# Mutating a nanobody against a bacterial carrier domain

A methionine sat in the middle of the site, on a helix lined with leucines and next to a loop rich in aspartate. The target was a carrier domain-containing protein from a Planctomycetota bacterium, and the binder was a 114-residue nanobody. Every structure and binding effect described here was computed, not measured.

Target sequence: MSQAIPDVVYAALAAQLGIPAADLVRRQDDGLDRLGLDSHGLMRVLLDVERALGLPSLDLDDAALESPATLVAGVAAVARGP

Starting nanobody: QVQLVESGGGLVQAGGSLRLSCAASGSDISRRPMGWYRQAPGKQRELVAAILSRSTIRYADSVKGRFTLSRDNAKNTVYLQMNSLKPEDTAVYYCNVATRGDYWGQGTQVTVSS

A model of the two together, with the target as the first chain:
Amino acid sequence: MSQAIPDVVYAALAAQLGIPAADLVRRQDDGLDRLGLDSHGLMRVLLDVERALGLPSLDLDDAALESPATLVAGVAAVARGP
Amino acid sequence: QVQLVESGGGLVQAGGSLRLSCAASGSDISRRPMGWYRQAPGKQRELVAAILSRSTIRYADSVKGRFTLSRDNAKNTVYLQMNSLKPEDTAVYYCNVATRGDYWGQGTQVTVSS
């Protein structure tokens, strides 16, 4: 794993939203829907993060999918393993 | 390469039910996000229901409580159970799996008459 988890998540979000990663960090508590990420875009983000981190799966609960901050935390929890 | 085949569409009266199927081949979709979309004539394609993870399914507000998305991993198939159908549900329904290239099926027509 060559990149820090927040960097990977924010890069994936930025790519889907067309919003610079620095702006997303400042808005990390905003809802993903409020930031303009629909479920299709979220599916793409999850795929990109899974691939970038070399994870076998990325099975997050609904609470993890609420904001950039919760997404970072959820991905970090999965990456630590069981 | 993933191949998706939608089925289960048809003509139904308002208040009726249909069950759509999306059978996948060429890849195991059990771990992949996927969604059902619909497109009515003259409108943009809209998301109806999505499996984002094993534990997370989201629905468009217009279909919550009426549509149920499920997955049968043994058959590599997802289903959309559509109950209490309304004329505004009339559309071509597509399934999509989030893989490389944003892969789509050919669609299945649902027509709800009043």

Numbering runs sequentially along each chain and follows no antibody scheme. Mutations are always in the binder, and the residues they contact are the target's.

In the starting model, the binder's P33, L52 and A98 gathered around that methionine, target M43. CDR2 ran along the target's D59 to L65 stretch, while the binder's framework residues Y37 and L47 met target H40 and S39, respectively. Each variant was made from the current lead, initially this design, and compared with it.

## L52F + T56V

In CDR2, L52 rested against M43 and L65, while T56 touched D62 and L65 and hydrogen-bonded to the backbone of L60 and D62. The pair improved predicted binding and became the current lead.

F52 reached further, adding S39, L42 and L46. V56 stayed against D62 and L65, with a backbone hydrogen bond to D62, though binder S53 lost its bond to D59. Better burial of nonpolar surface probably helped, but this variant could not separate the two mutations.

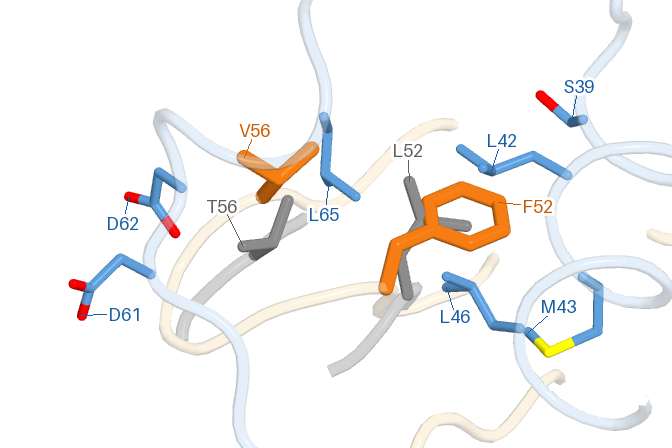
L52F + T56V near target L42, M43, L46, D62 and L65, with old side chains gray, new ones orange and target residues blue. Only one of the repeated predictions is pictured each time, with dashes for its possible hydrogen bonds; the description keeps to bonds found in a majority of the models.

## R54S

R54 in CDR2 formed salt bridges with D59 and D61 and backbone hydrogen bonds with L60 and D62. Predicted binding with R54S held about level, so the lead was kept.

The serine hydrogen-bonded to D59, and binder R31 picked up S57. The salt bridges were apparently worth little, as is common where water competes for the charges.

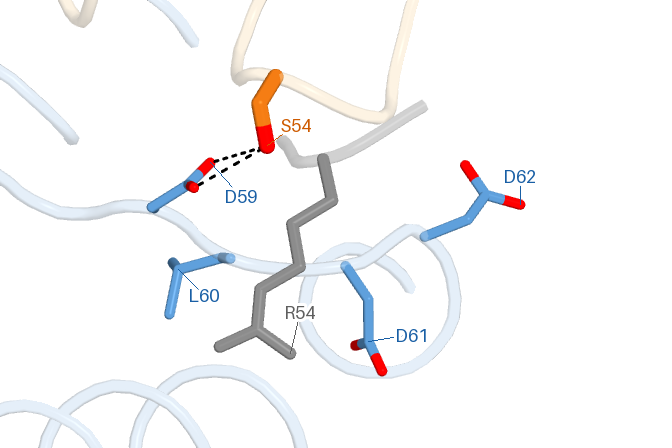
R54S beside target D59, L60, D61 and D62.

## R58L

R58, also in CDR2, only grazed S39 and L42 in the current lead. R58L weakened predicted affinity severely and was dropped.

The variant could not be placed reliably on the target. Such light contacts hardly explain that, but the arginine had paired with D62 in the starting model, so its charge may have mattered near the acidic loop.

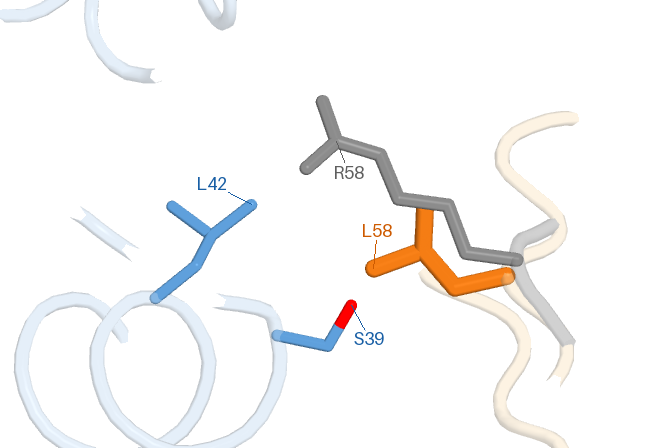
R58L laid onto the earlier design's pose, with target S39 and L42.

## R32K + S53K

R32 in CDR1 made a salt bridge with E50 and touched S57; S53 in CDR2 lay against L60 and L65 and hydrogen-bonded to D62. The double lysine variant badly impaired modelled binding and was discarded.

No trustworthy complex emerged. Lysine may have been too long for the serine's close quarters, although the change at 32 could also have contributed.

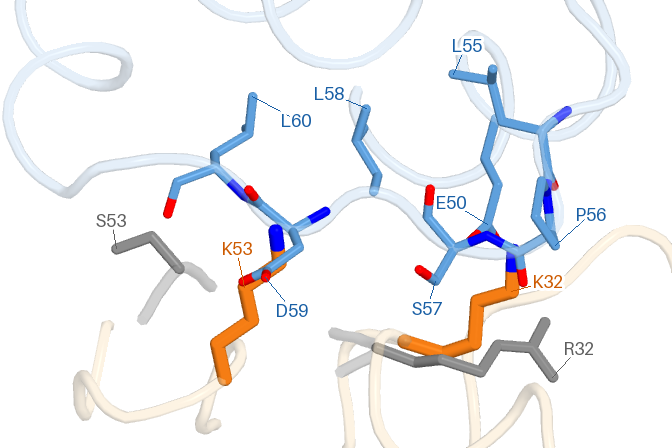
S53K + R32K laid onto the earlier design's pose, near target E50, S57, D59 and L60.

## R32M + F52M

Here R32 gave up its place by E50 and S57, and F52 its spread across S39, L42, M43, L46 and L65. Predicted binding worsened, and the lead stood.

The binding mode was again uncertain. Methionine cannot form the salt bridge at 32 and is more flexible than the ring at 52; either could have been costly.

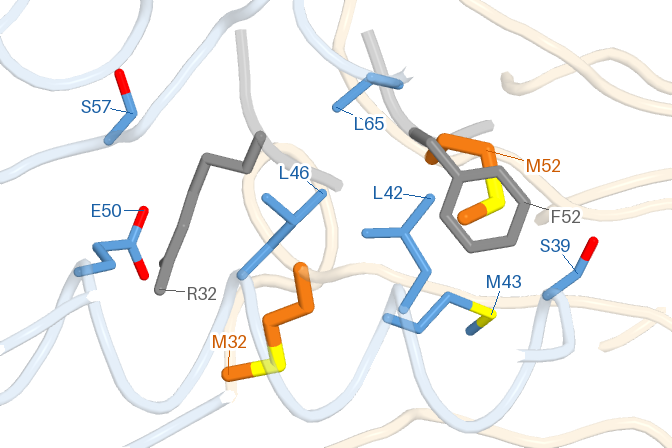
F52M + R32M with target L42, M43, L46, E50, S57 and L65.

## M34W + A98V

M34 in CDR1 only brushed M43, and A98 in CDR3 was similarly marginal to target L47. The pair lowered predicted affinity and was not kept.

Yet V98 settled against M43, R44 and L47, and binder D102 gained a hydrogen bond to H40, while W34 stayed peripheral. The contacts do not account for the loss. Position 34 usually points into a nanobody's core, where tryptophan might have strained the fold.

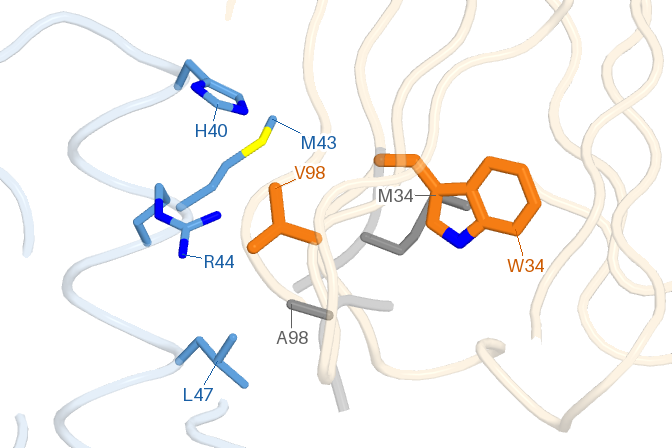
A98V + M34W near target H40, M43, R44 and L47.

## S55T

S55 in CDR2 hydrogen-bonded to D62 through both backbone and side chain. The mutation barely moved predicted binding, and serine stayed.

T55 lost those bonds and merely skimmed L60 and D61, suggesting that this link to D62 was dispensable.

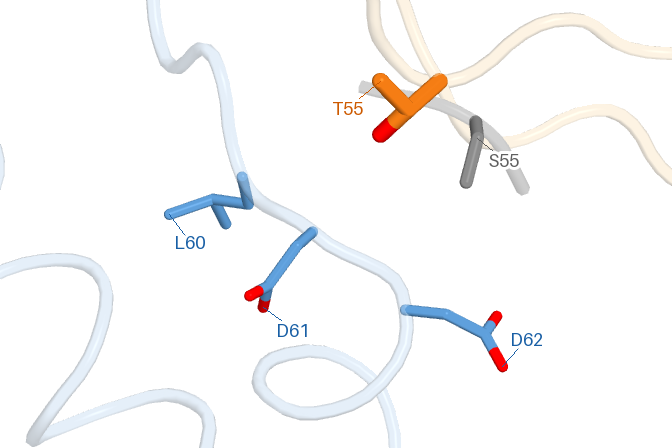
S55T beside target L60, D61 and D62.

## F52I + S53T

F52 covered the patch formed by S39, L42, M43, L46 and L65, while S53 touched L60 and L65 and bonded to D62. Modelled binding with the pair improved, making this the current lead.

I52 covered less, keeping S39, L42 and M43. T53 leaned on L60 and hydrogen-bonded to its backbone, and binder S55 now bonded to that backbone too. The two β-branched residues may have seated CDR2 better against the target loop, though neither can be credited alone.

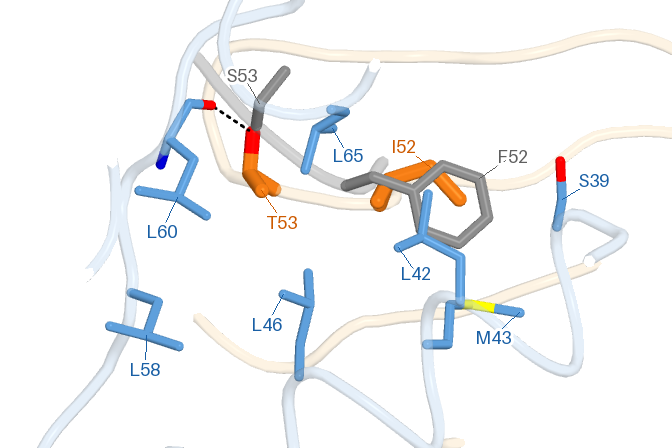
F52I + S53T with target S39, L42, M43, L46, L60 and L65.

## I51Q

I51 in CDR2 had only a glancing contact with M43. I51Q raised predicted affinity and was carried forward.

The glutamine was no more engaged, but binder S55 gained hydrogen bonds to D59. Any benefit was probably indirect, perhaps through the shape of CDR2.

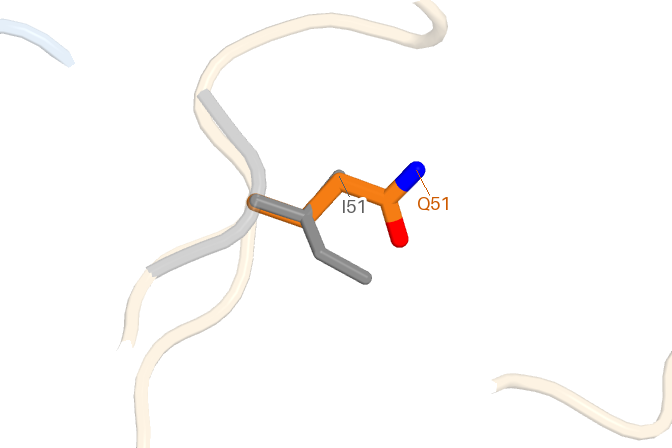
I51Q, with no target residue close enough to be drawn.

## I52F + T53N

I52 sat against S39, L42 and M43, and T53 held L60 by side-chain contact and a hydrogen bond to its backbone. This pair sharply impaired predicted binding and was rejected.

F52 regained L46 and L65, but N53 all but let go of L60, and binder S55 lost its backbone bond to D59. Since phenylalanine had served in an earlier lead, I suspect the asparagine, or a poor fit between the two.

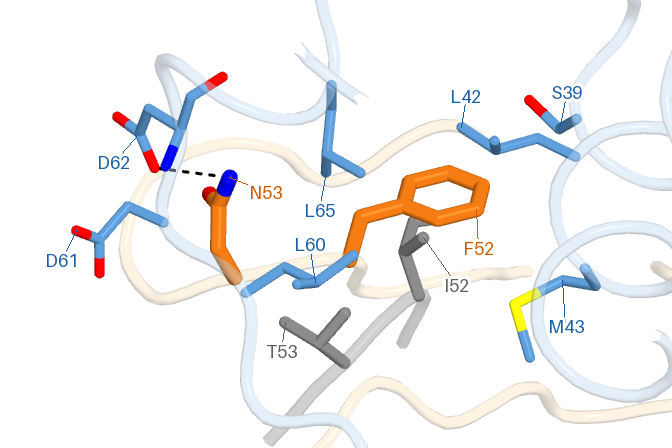
I52F + T53N near target L42, M43, L60, D62 and L65.

## V56K + G101E

V56 nestled against D61, D62 and L65, whereas G101 in CDR3 had no consistent partner. Predicted binding became much worse, and the lead was unchanged.

The model found no convincing arrangement. Despite the nearby aspartates, lysine may have fitted poorly in the valine's place, but replacing glycine could also have disturbed CDR3.

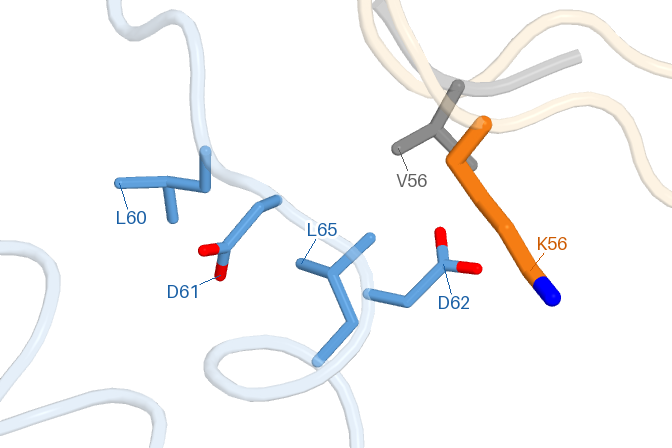
V56K beside target L60, D61, D62 and L65.

## R100L

R100 in CDR3 made only fleeting contact with R44. R100L left predicted affinity essentially as it was and was not adopted.

The leucine found no lasting partner, so this side chain seemed to contribute little.

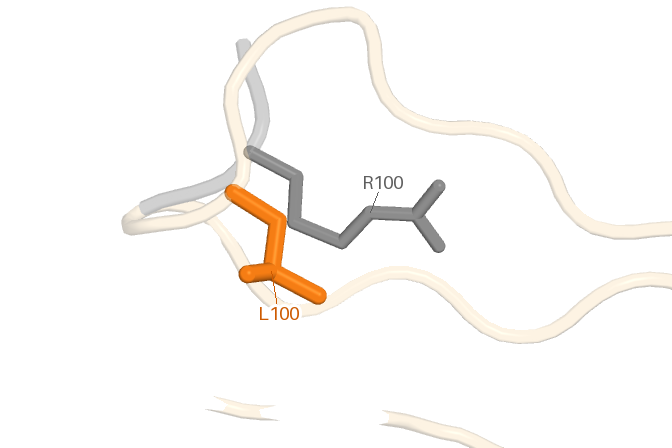
R100L, with no target residue near enough to be drawn.

## T53E

T53 lay against L60 and hydrogen-bonded to its backbone. Glutamate here greatly impaired modelled binding, so threonine stayed.

E53 reached L46 and D59 and bonded to the D59 backbone, but brought its negative charge close to that aspartate. Binder S55 also lost its hydrogen bonds to D59 and L60. Repulsion and extra length probably unseated the loop, consistent with the poor showing of the lysine and asparagine variants at 53.

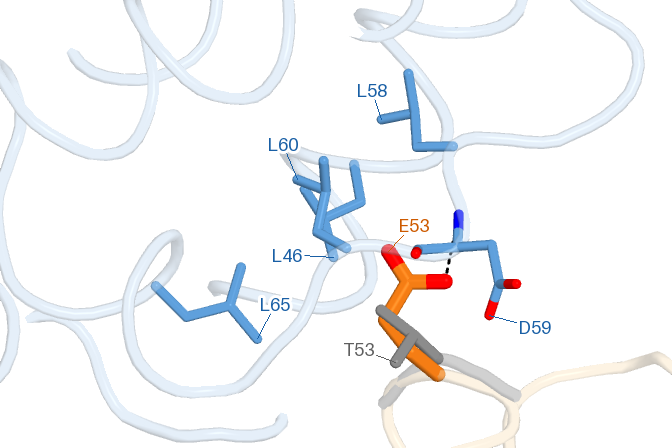
T53E among target L46, L58, D59, L60 and L65.

## T53P + R58F

T53 was bonded to the L60 backbone, and R58 by now formed a salt bridge with D62. Predicted binding with the pair fell steeply, and it was set aside.

No dependable pose was obtained. Proline removes the hydroxyl and constrains the backbone, while phenylalanine removes the charge. Both positions had already proved sensitive, so either mutation might have sufficed.

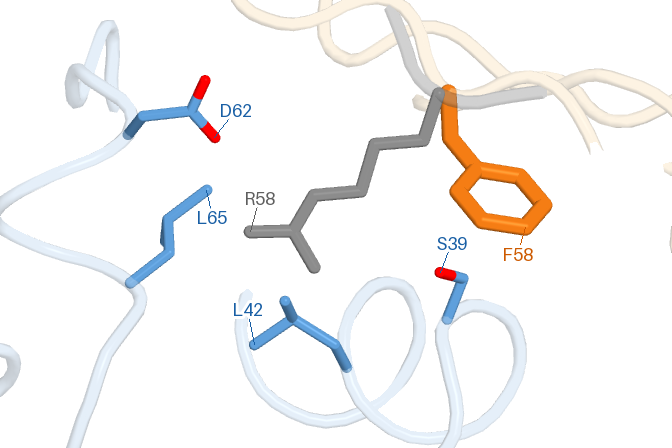
R58F laid onto the earlier design's pose, with target S39, L42, D62 and L65.

## I52T + N96Y

I52 contacted S39, L42 and M43, while N96 in CDR3 scarcely reached H40. Together the mutations cut predicted affinity heavily and were dropped.

T52 kept L42 and M43, and Y96 lay across H40 and M43. Elsewhere, the binder's R32, R100 and D102 engaged E50, R51 and R44, respectively, while its A50 lost M43. A hydroxyl on the nonpolar patch may have been costly, or the tyrosine may have shifted the binder; the added contacts did not compensate.

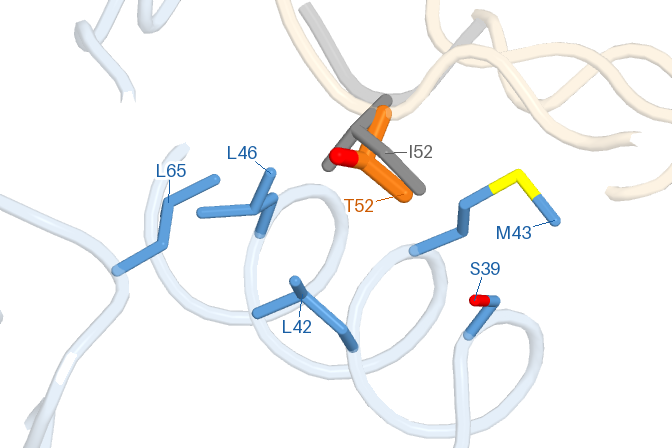
I52T near target S39, L42, M43, L46 and L65.

## P33V + R54K

P33 in CDR1 rested on M43, and R54 lay along D59. The pair impaired predicted binding and was not retained.

Both replacements kept the same partners, but binder L47 lost S39 and binder S55 lost its bond to the L60 backbone. Position 54 had tolerated serine in an earlier lead, which tentatively points to the branched valine nudging the interface.

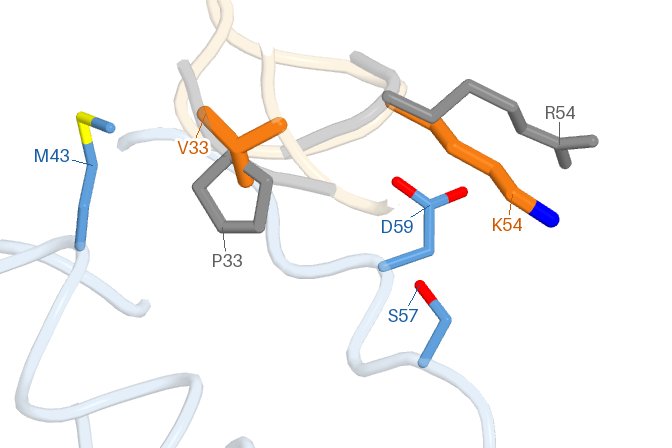
R54K + P33V with target M43, S57 and D59.

## V56T

V56, set against D61, D62 and L65, was returned to the starting threonine. Modelled binding worsened, so valine remained.

T56 still touched D62 and L65 and hydrogen-bonded to the backbone of L60 and D62. Binder T53 gained D59, but binder S55 lost its bond to L60. Threonine and valine are similar in shape, so this isolated swap suggests that a methyl group suited the spot beside L65 better than a hydroxyl.

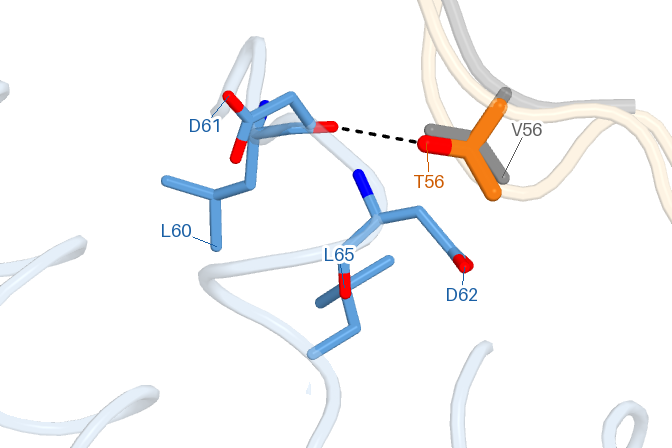
V56T beside target L60, D61, D62 and L65.

## V56R

The same valine, next to D61, D62 and L65, was changed to arginine. V56R weakened predicted affinity drastically and was rejected.

The complex could not be modelled with confidence. Taken with the lysine and threonine variants, this suggested that position 56 needed a compact nonpolar group, even with acidic neighbors.

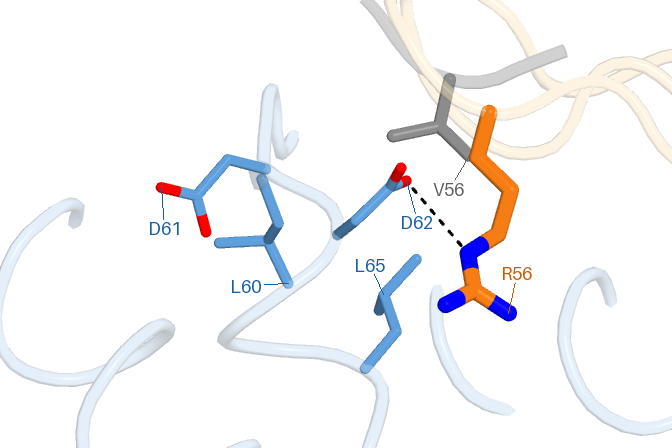
V56R near target L60, D61, D62 and L65.

## P33S

P33 lay against M43. P33S improved predicted binding and became the current lead.

S33 kept that contact, while binder S55 lost its hydrogen bonds to D59, which were evidently not essential. The contacts do not explain the gain. A small, unbranched residue may have let CDR1 settle around the methionine more easily than proline or valine did.

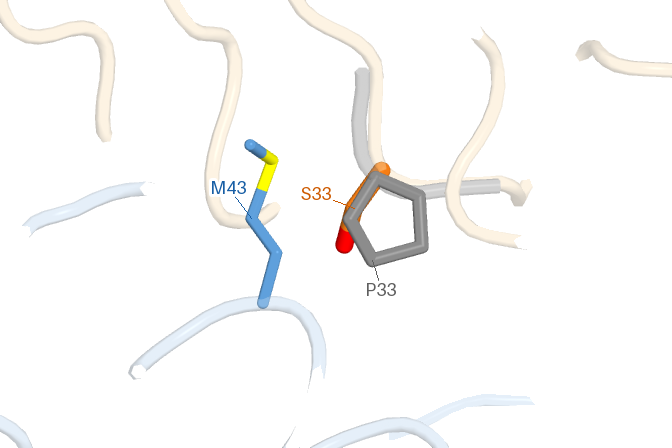
P33S against target M43.

## What this target wants from a binder

The best design overall carried P33S + I51Q + L52I + S53T + T56V. It had a confidently modelled interface and was predicted to bind far better than the start.

Final nanobody: QVQLVESGGGLVQAGGSLRLSCAASGSDISRRSMGWYRQAPGKQRELVAAQITRSVIRYADSVKGRFTLSRDNAKNTVYLQMNSLKPEDTAVYYCNVATRGDYWGQGTQVTVSS

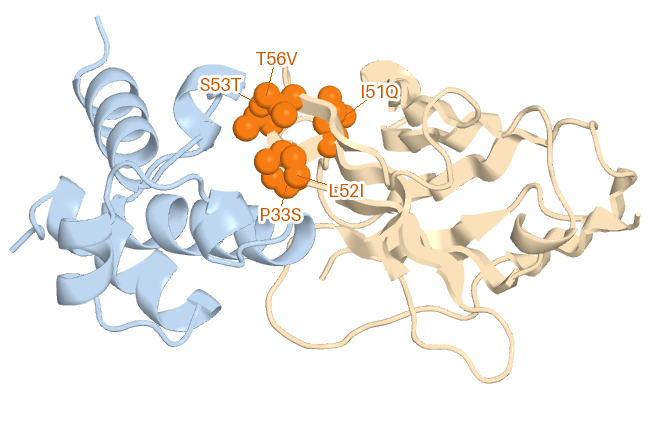
The whole final complex, with the target pale blue, the binder pale orange and side chains that differ from the start as orange spheres.

The predictions favored an interface carried mainly by CDR2. Binder position 52 did best with a nonpolar side chain over target L42, M43 and L65, isoleucine in the final design, with the binder's small S33 and A50 also against M43. Position 53 suited a small hydroxyl-bearing residue, with threonine bonding to the target's L60 backbone. Position 56 called for valine beside target L65, and position 58 for arginine within reach of target D62. Glutamine at 51 helped, apparently indirectly.

The binder's Y37 and L47 contacted target H40 and S39, and its T99 backbone bonded to target R44, but these positions were never varied. Binder positions 54, 55 and 100 each tolerated a substitution.

The predictions argued against long or charged side chains at binder positions 53 and 56, a hydroxyl at 56, and a hydrophobic replacement for R58. Additional contacts alone were a poor guide: the favored design fitted compact side chains closely around the target's methionine and the neighboring loop.